Engineer: The target is a DUF3168 domain-containing protein from an unclassified Chelatococcus, with this sequence: MEVTHALQAAAVAALKASPAVTALVAGRVLDRVPDKTAFPYVNLSGFQLIQDDADCIDGAEIFFDVHVWSRTVARTESADIAGAVREVLHKATLLLTDAELTELEHRDTRYMRDPDGVTNHAVVTFRALIEAL

The starting minibinder is: REFTEEDFYRLLREIGSPYDDDDLREYARALADFLRNGPSAESLAFFRRQFPAEGLPDDGSVEAIAREHAEYFRDRLRRLQ

Everything said here about structures and binding comes from computational prediction rather than measurement.

What does Tyr19Phe do to the binder?

Analyst: Predicted binding is much stronger, and this variant becomes the template. In a binder loop, Tyr19 lies against the target's Pro115 and Asp116 and hydrogen-bonds to the Asp116 backbone. Phe keeps both packing contacts without that bond, and the binder's Glu14 and Arg76 lose their bonds to the backbone of target Gly46. Lost bonds do not explain a gain, but the spot may suit a purely nonpolar ring.

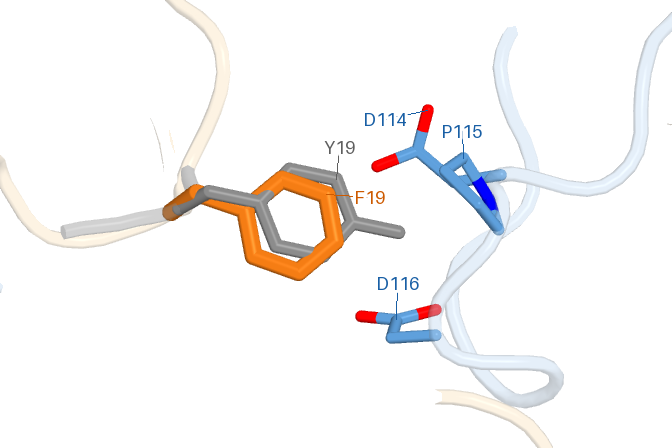
Tyr19Phe beside target Asp114, Pro115 and Asp116, with the old side chain gray, the new one orange and the target's residues blue. Only one of the repeated predictions is pictured each time, with dashes for its possible hydrogen bonds; the text goes by what most predictions agree on, which may be fewer bonds.

Engineer: What about Phe46Ser, in helix 3?

Analyst: By the model, it is far less likely to bind. Phe46 is one of several binder rings around the target's Pro115, and with Ser there is no reliable bound arrangement. A small polar side chain probably leaves a gap in that hydrophobic cluster.

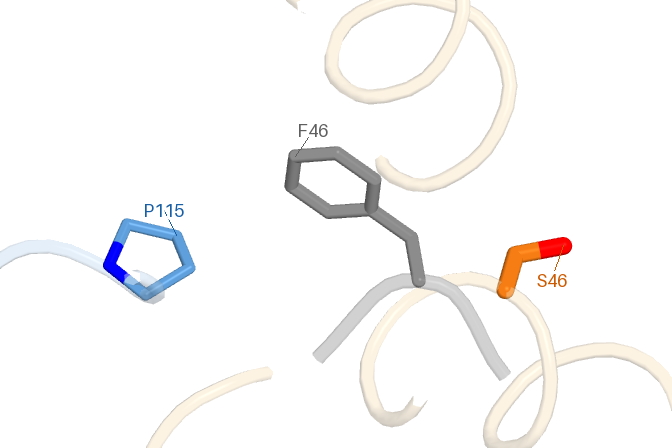
Phe46Ser and the target's Pro115.

Engineer: And Ser17Asn, in the loop after helix 1?

Analyst: Predicted binding is much weaker. Ser17 rests against the target's Trp69, whereas the Asn variant cannot be placed with confidence. The loop may have little room for a larger residue.

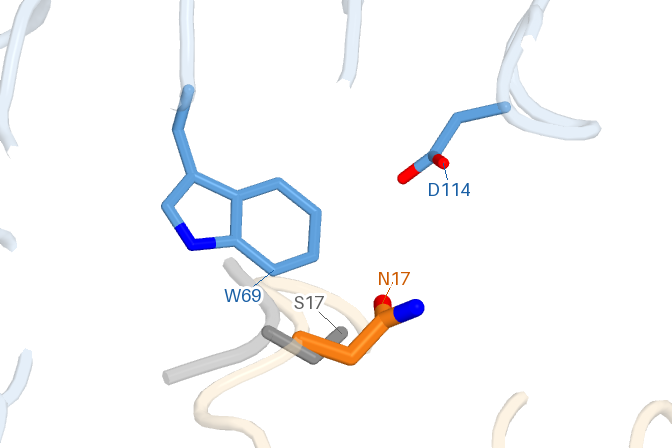
Ser17Asn near target Trp69 and Asp114.

Engineer: How do Tyr27Phe, Phe46Tyr and Pro52Val fare together?

Analyst: They weaken predicted binding. Both rings still meet the target's Pro115, and loop position 52 has no lasting target contact either way. The binder's Phe19 gains contact with target Asp114, but its Ile15 loses a backbone bond to Trp69, its His69 leaves Pro115, and its Leu80 leaves Gly46. No single edit can be blamed.

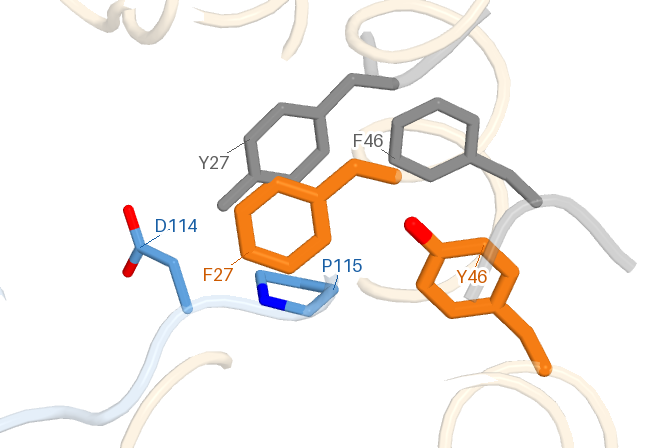
Tyr27Phe and Phe46Tyr by target Asp114 and Pro115.

Engineer: What happens with Pro18Asp?

Analyst: The model finds binding far less likely and settles on no clear complex. Pro18 sits against the target's Phe39 and Trp69. Proline stiffens the binder's loop and offers those aromatics a compact nonpolar face, and a charged Asp presumably does neither.

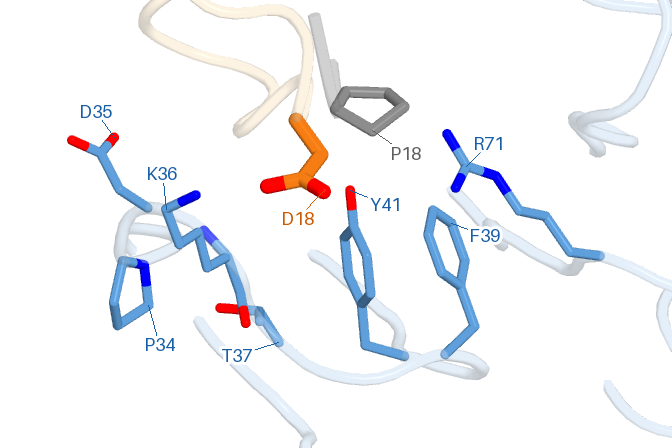
Pro18Asp laid onto the earlier design's pose, near target Phe39, Tyr41 and Arg71.

Engineer: And Glu68Ala, in helix 4?

Analyst: Predicted binding drops sharply. Glu68 leans on the target's Met112, and the Ala variant has no dependable docking position. The longer side chain may matter, but that one contact hardly explains so large a loss.

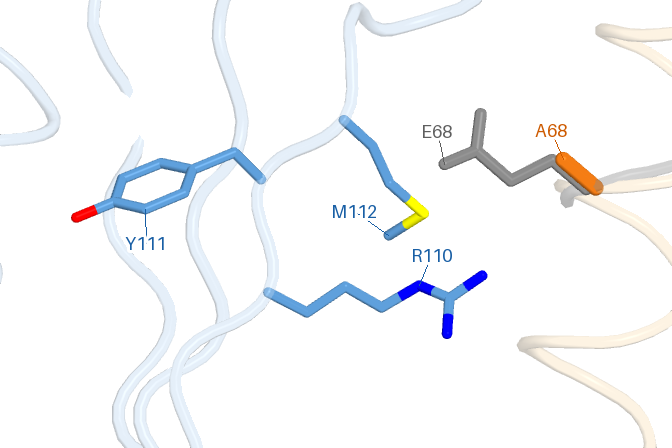
Glu68Ala laid onto the earlier design's pose, beside target Arg110, Tyr111 and Met112.

Engineer: What does Gly16Phe do?

Analyst: It makes binding much less likely, by the model, with no convincing complex. The backbone of Gly16, in the binder's loop, hydrogen-bonds to the target's Tyr41. Such a close approach probably depends on glycine's flexibility and lack of a side chain.

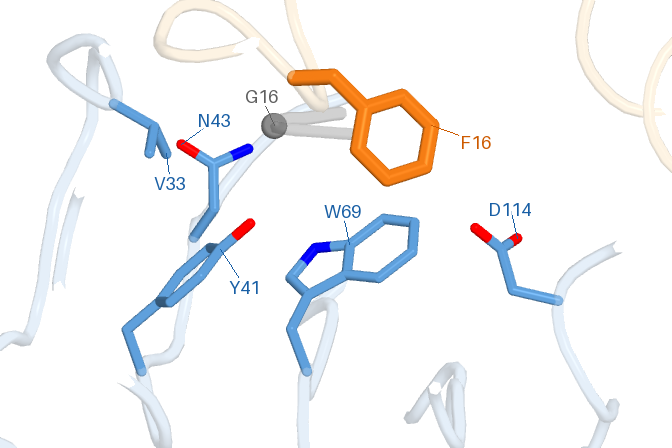
Gly16Phe laid onto the earlier design's pose, among target Tyr41, Asn43 and Trp69.

Engineer: How about Glu14Asn, Ser17Ala and Phe46Glu?

Analyst: Predicted binding is far weaker, and the binder's placement is uncertain. In the template, Glu14 in helix 1 makes a backbone bond to the target's Asn43, Ser17 touches its Trp69, and Phe46 covers its Pro115. A charge in the hydrophobic cluster is a plausible cause, given Phe46Ser, but the edits are not separated.

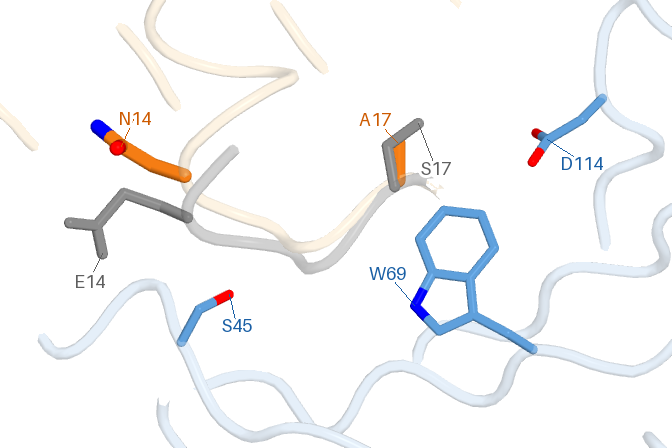
Ser17Ala and Glu14Asn near target Ser45, Trp69 and Asp114.

Engineer: What about Gly60Ala with Arg79Glu, both in helix 4?

Analyst: The pair strengthens predicted binding and carries forward into the template. Position 60 has no persistent target contact, and position 79 keeps its backbone bond to the target's Gln48 despite the charge reversal. The contacts do not explain the gain. Alanine generally favors a helix more than glycine does, though either edit could be responsible.

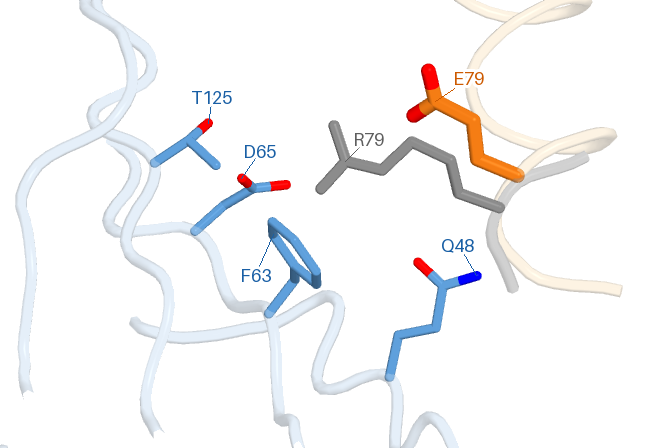
Arg79Glu near target Gln48, Phe63 and Asp65.

Engineer: And Pro18Phe, Glu68Asp and Leu80Phe together?

Analyst: This variant is much less likely to bind, by the model, and has no trustworthy bound structure. The template's Pro18 meets target Phe39 and Trp69, its Glu68 only grazes Met112, and its Leu80, in helix 4, rests on Gly46. Either new ring might crowd the interface, but the cause stays open.

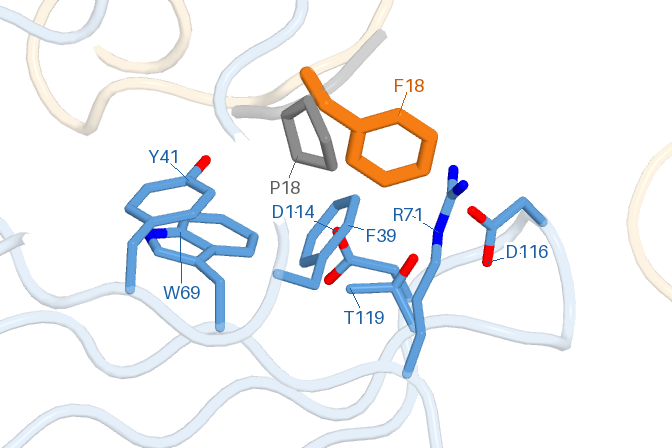
Pro18Phe among target Phe39, Trp69 and Arg71.

Engineer: What does Val62Ile do?

Analyst: Predicted binding is stronger, so the template takes this edit. Neither residue at this helix 4 position stays in touch with the target. The only new contact puts the binder's Arg13 near the target's Arg32, a pairing of like charges that cannot explain a gain. The extra carbon may improve packing within the binder.

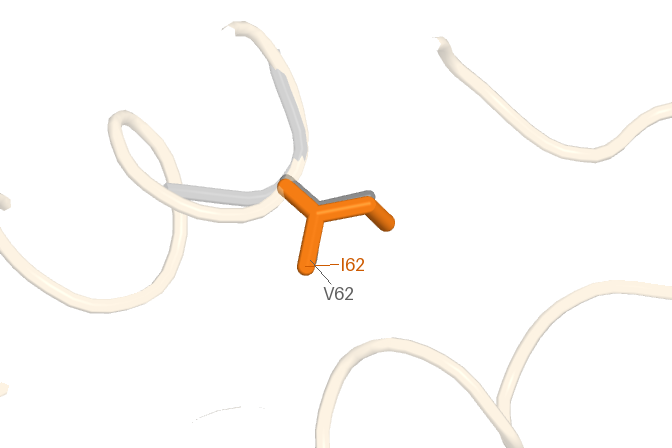
Val62Ile, with no target residue close enough to be drawn.

Engineer: How do Glu14Ser, Leu56Ala and Arg76Lys fare?

Analyst: By the model, the variant is more likely to bind, and all three edits join the template. Glu14 has a backbone bond to the target's Asn43 and lies against its Ser45, while Ser merely brushes both. Loop position 56 holds no regular target contact. In helix 4, Lys76 keeps the salt bridge to target Asp65 but lacks the arginine's bond to the Gly46 backbone. Those losses are evidently tolerable, though the source of the gain is unclear.

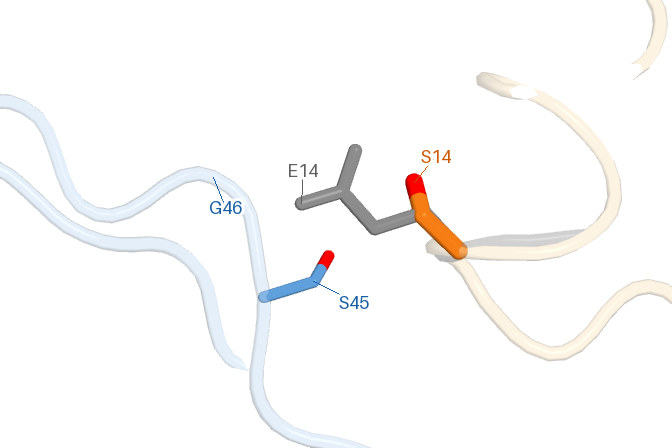
Glu14Ser beside target Ser45 and Gly46.

Engineer: What about Pro18Phe alone?

Analyst: Predicted binding is much weaker. Proline's fit against the target's Phe39 and Trp69 gives way to an unresolved complex. This edit is damaging by itself, which suggests the position needs proline's shape or rigidity as well as a nonpolar surface.

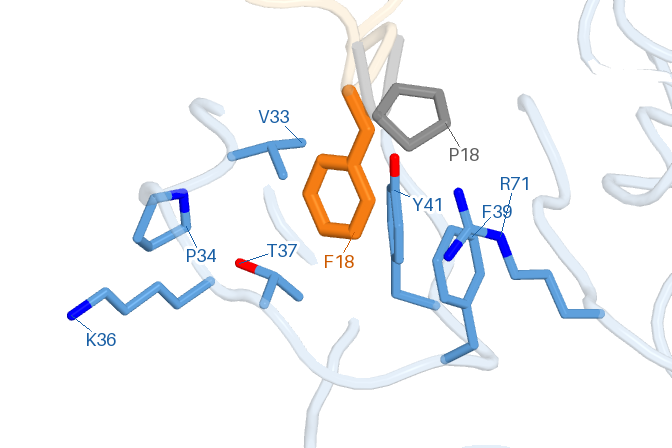
Pro18Phe near target Phe39, Tyr41 and Arg71.

Engineer: And Ile65Phe with Glu79Arg?

Analyst: Together they make binding less likely, by the model. The binder's Ile65, in helix 4, touches the target's Pro115. Phe also reaches target Arg113, but the binder's Phe51 loses contact with Gly117. Position 79 keeps its backbone bond to target Gln48. The ring may disturb nearby packing, or the return to Arg may undo an earlier gain.

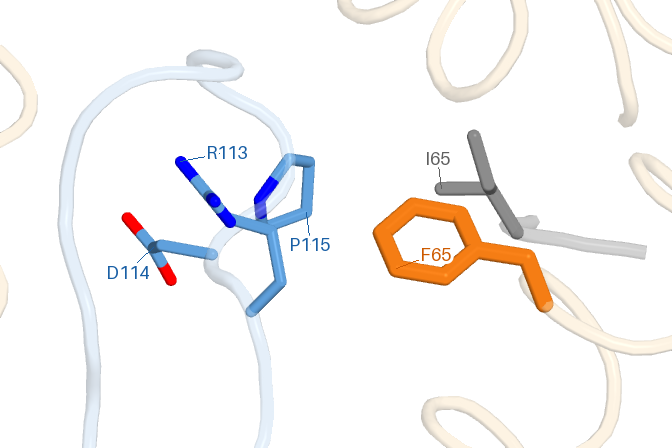
Ile65Phe beside target Arg113, Asp114 and Pro115.

Engineer: What happens with Ile15Thr, Pro18His and Leu80Thr?

Analyst: Predicted binding is weaker. At position 15 in helix 1, Thr keeps the contact with target His67 and the backbone bond to Trp69, adds a backbone bond to Asn43, and loses isoleucine's packing on Trp69. His18 still meets target Phe39 and Trp69, reaches Thr119, and hydrogen-bonds to Arg71, Asp114 and Asp116. Thr80 leaves target Gly46 and just skims Gln48. The binder's Phe19 and Ile65 also lose Asp116 and Pro115, respectively. The new bonds seem not to repay the lost packing, though no edit is isolated.

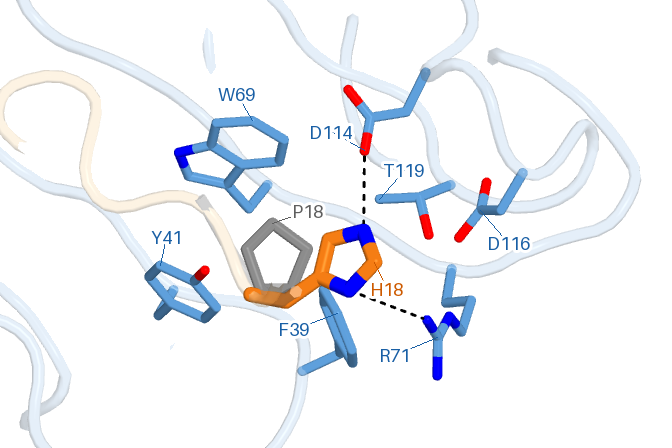
Pro18His among target Phe39, Trp69, Arg71, Asp114 and Asp116.

Engineer: What about Gln50Leu, in helix 3?

Analyst: Predicted binding is essentially unchanged, and the template stays. Gln50 lies against the target's Pro115 and Asp116, but the variant docks differently, with Leu50 on target Thr22. The tie therefore does not show that Leu suits the original site.

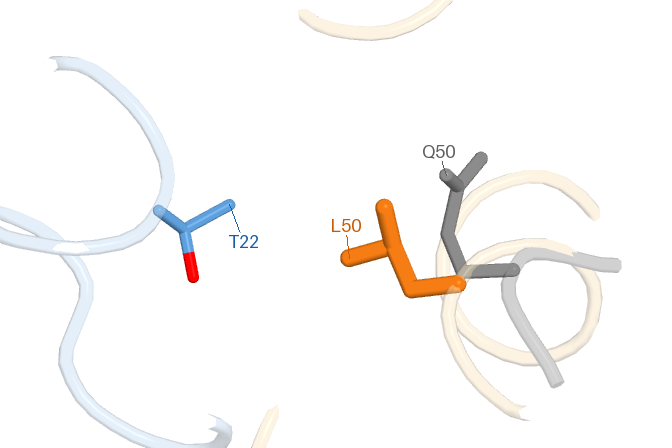
Gln50Leu by target Thr22, with the old binder laid onto the new pose.

Engineer: And Phe19Leu with Ile65Val?

Analyst: The model makes binding far less likely. Leu19 keeps the target's Pro115 but loses Asp116, Val65 no longer holds contact with Pro115, and the binder's His69 slips off it too. Both edits shrink side chains, so together they probably loosen the pocket around that proline.

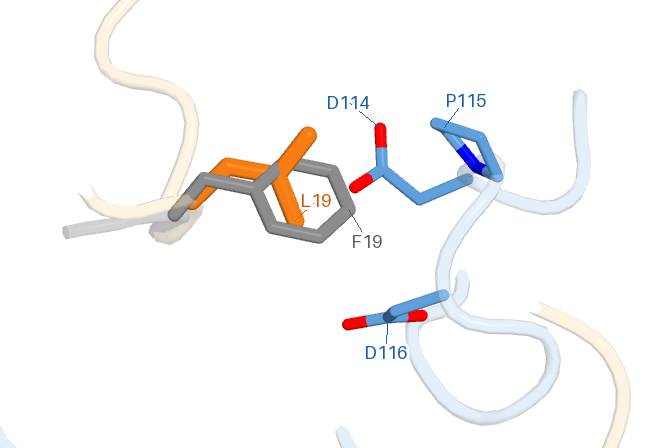
Phe19Leu beside target Asp114, Pro115 and Asp116.

Engineer: What does Ile15Asn do?

Analyst: It weakens predicted binding. Asn keeps the contact with the target's His67 and the backbone bond to Trp69, and adds hydrogen bonds to Ser45 and His67. Like Thr, it loses the packing on Trp69, which suggests that nonpolar cover of this ring is worth more than extra polar bonds.

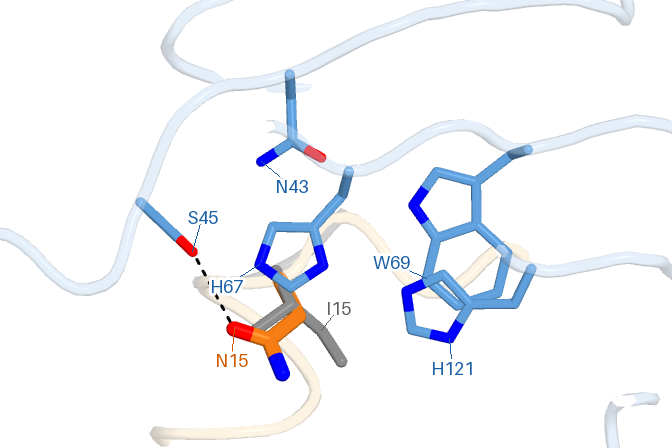
Ile15Asn among target Ser45, His67 and Trp69.

Engineer: And Ser17His?

Analyst: Predicted binding is far weaker. Ser17 only lightly touches the target's Tyr41 and Trp69, while His presses on Trp69 and Asp114 and hydrogen-bonds to Asp114. The added contacts do not explain the loss, but as with Asn, extra bulk may strain the loop.

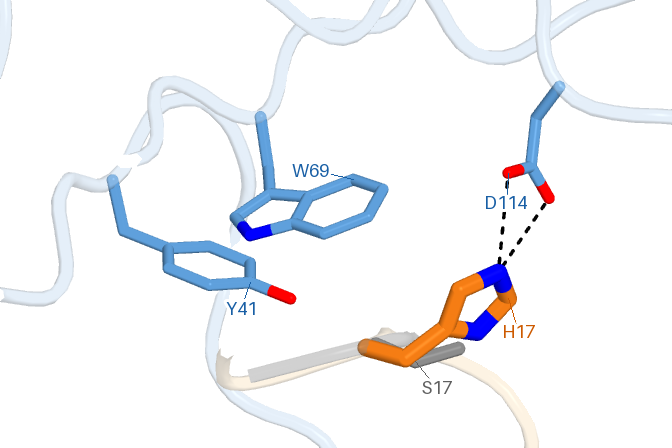
Ser17His near target Tyr41, Trp69 and Asp114.

Engineer: Which design is best overall?

Analyst: The template carrying Glu14Ser, Tyr19Phe, Leu56Ala, Gly60Ala, Val62Ile, Arg76Lys and Arg79Glu. Its predicted binding is much stronger than the starting design's, and its interface is modelled with confidence. Its sequence is: REFTEEDFYRLLRSIGSPFDDDDLREYARALADFLRNGPSAESLAFFRRQFPAEGAPDDASIEAIAREHAEYFRDKLRELQ

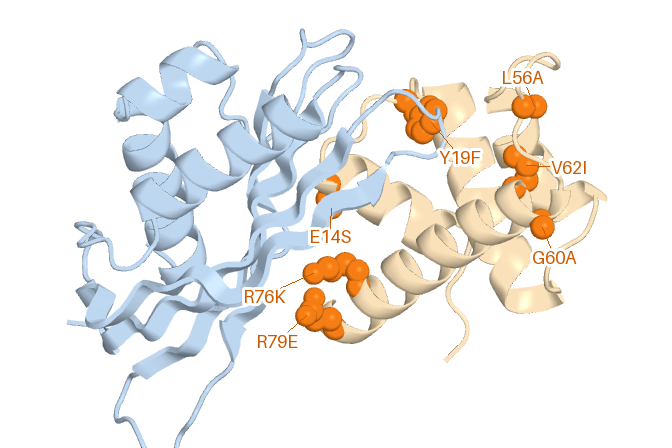
The whole final complex, target pale blue and binder pale orange, with side chains that differ from the start as orange spheres.

Engineer: So what does this target want from a binder?

Analyst: The predictions favor a snug, largely aromatic pocket around the target's Pro115, built from the binder's Phe19, Tyr27, Phe46, Phe47, Gln50, Ile65 and His69. Phe is preferred to Tyr at position 19, and variants that shrink the pocket's hydrophobic residues or put a charge at 46 fare poorly.

At the target's Phe39, Tyr41, His67 and Trp69, they favor nonpolar Ile15, a glycine at 16 for close backbone bonding, a small Ser17 and a rigid Pro18. Bulk at positions 16 to 18 is best avoided, as is trading nonpolar packing for hydrogen bonds.

Along helix 4, the favored design sets Tyr72 against the target's Arg110 and Met112, a positive charge at 76 against Asp65, the Glu79 backbone against Gln48, and Leu80 against Gly46. The predictions also favor keeping Glu68 despite its marginal contact, and, as Val62Ile shows, they can reward edits away from the interface.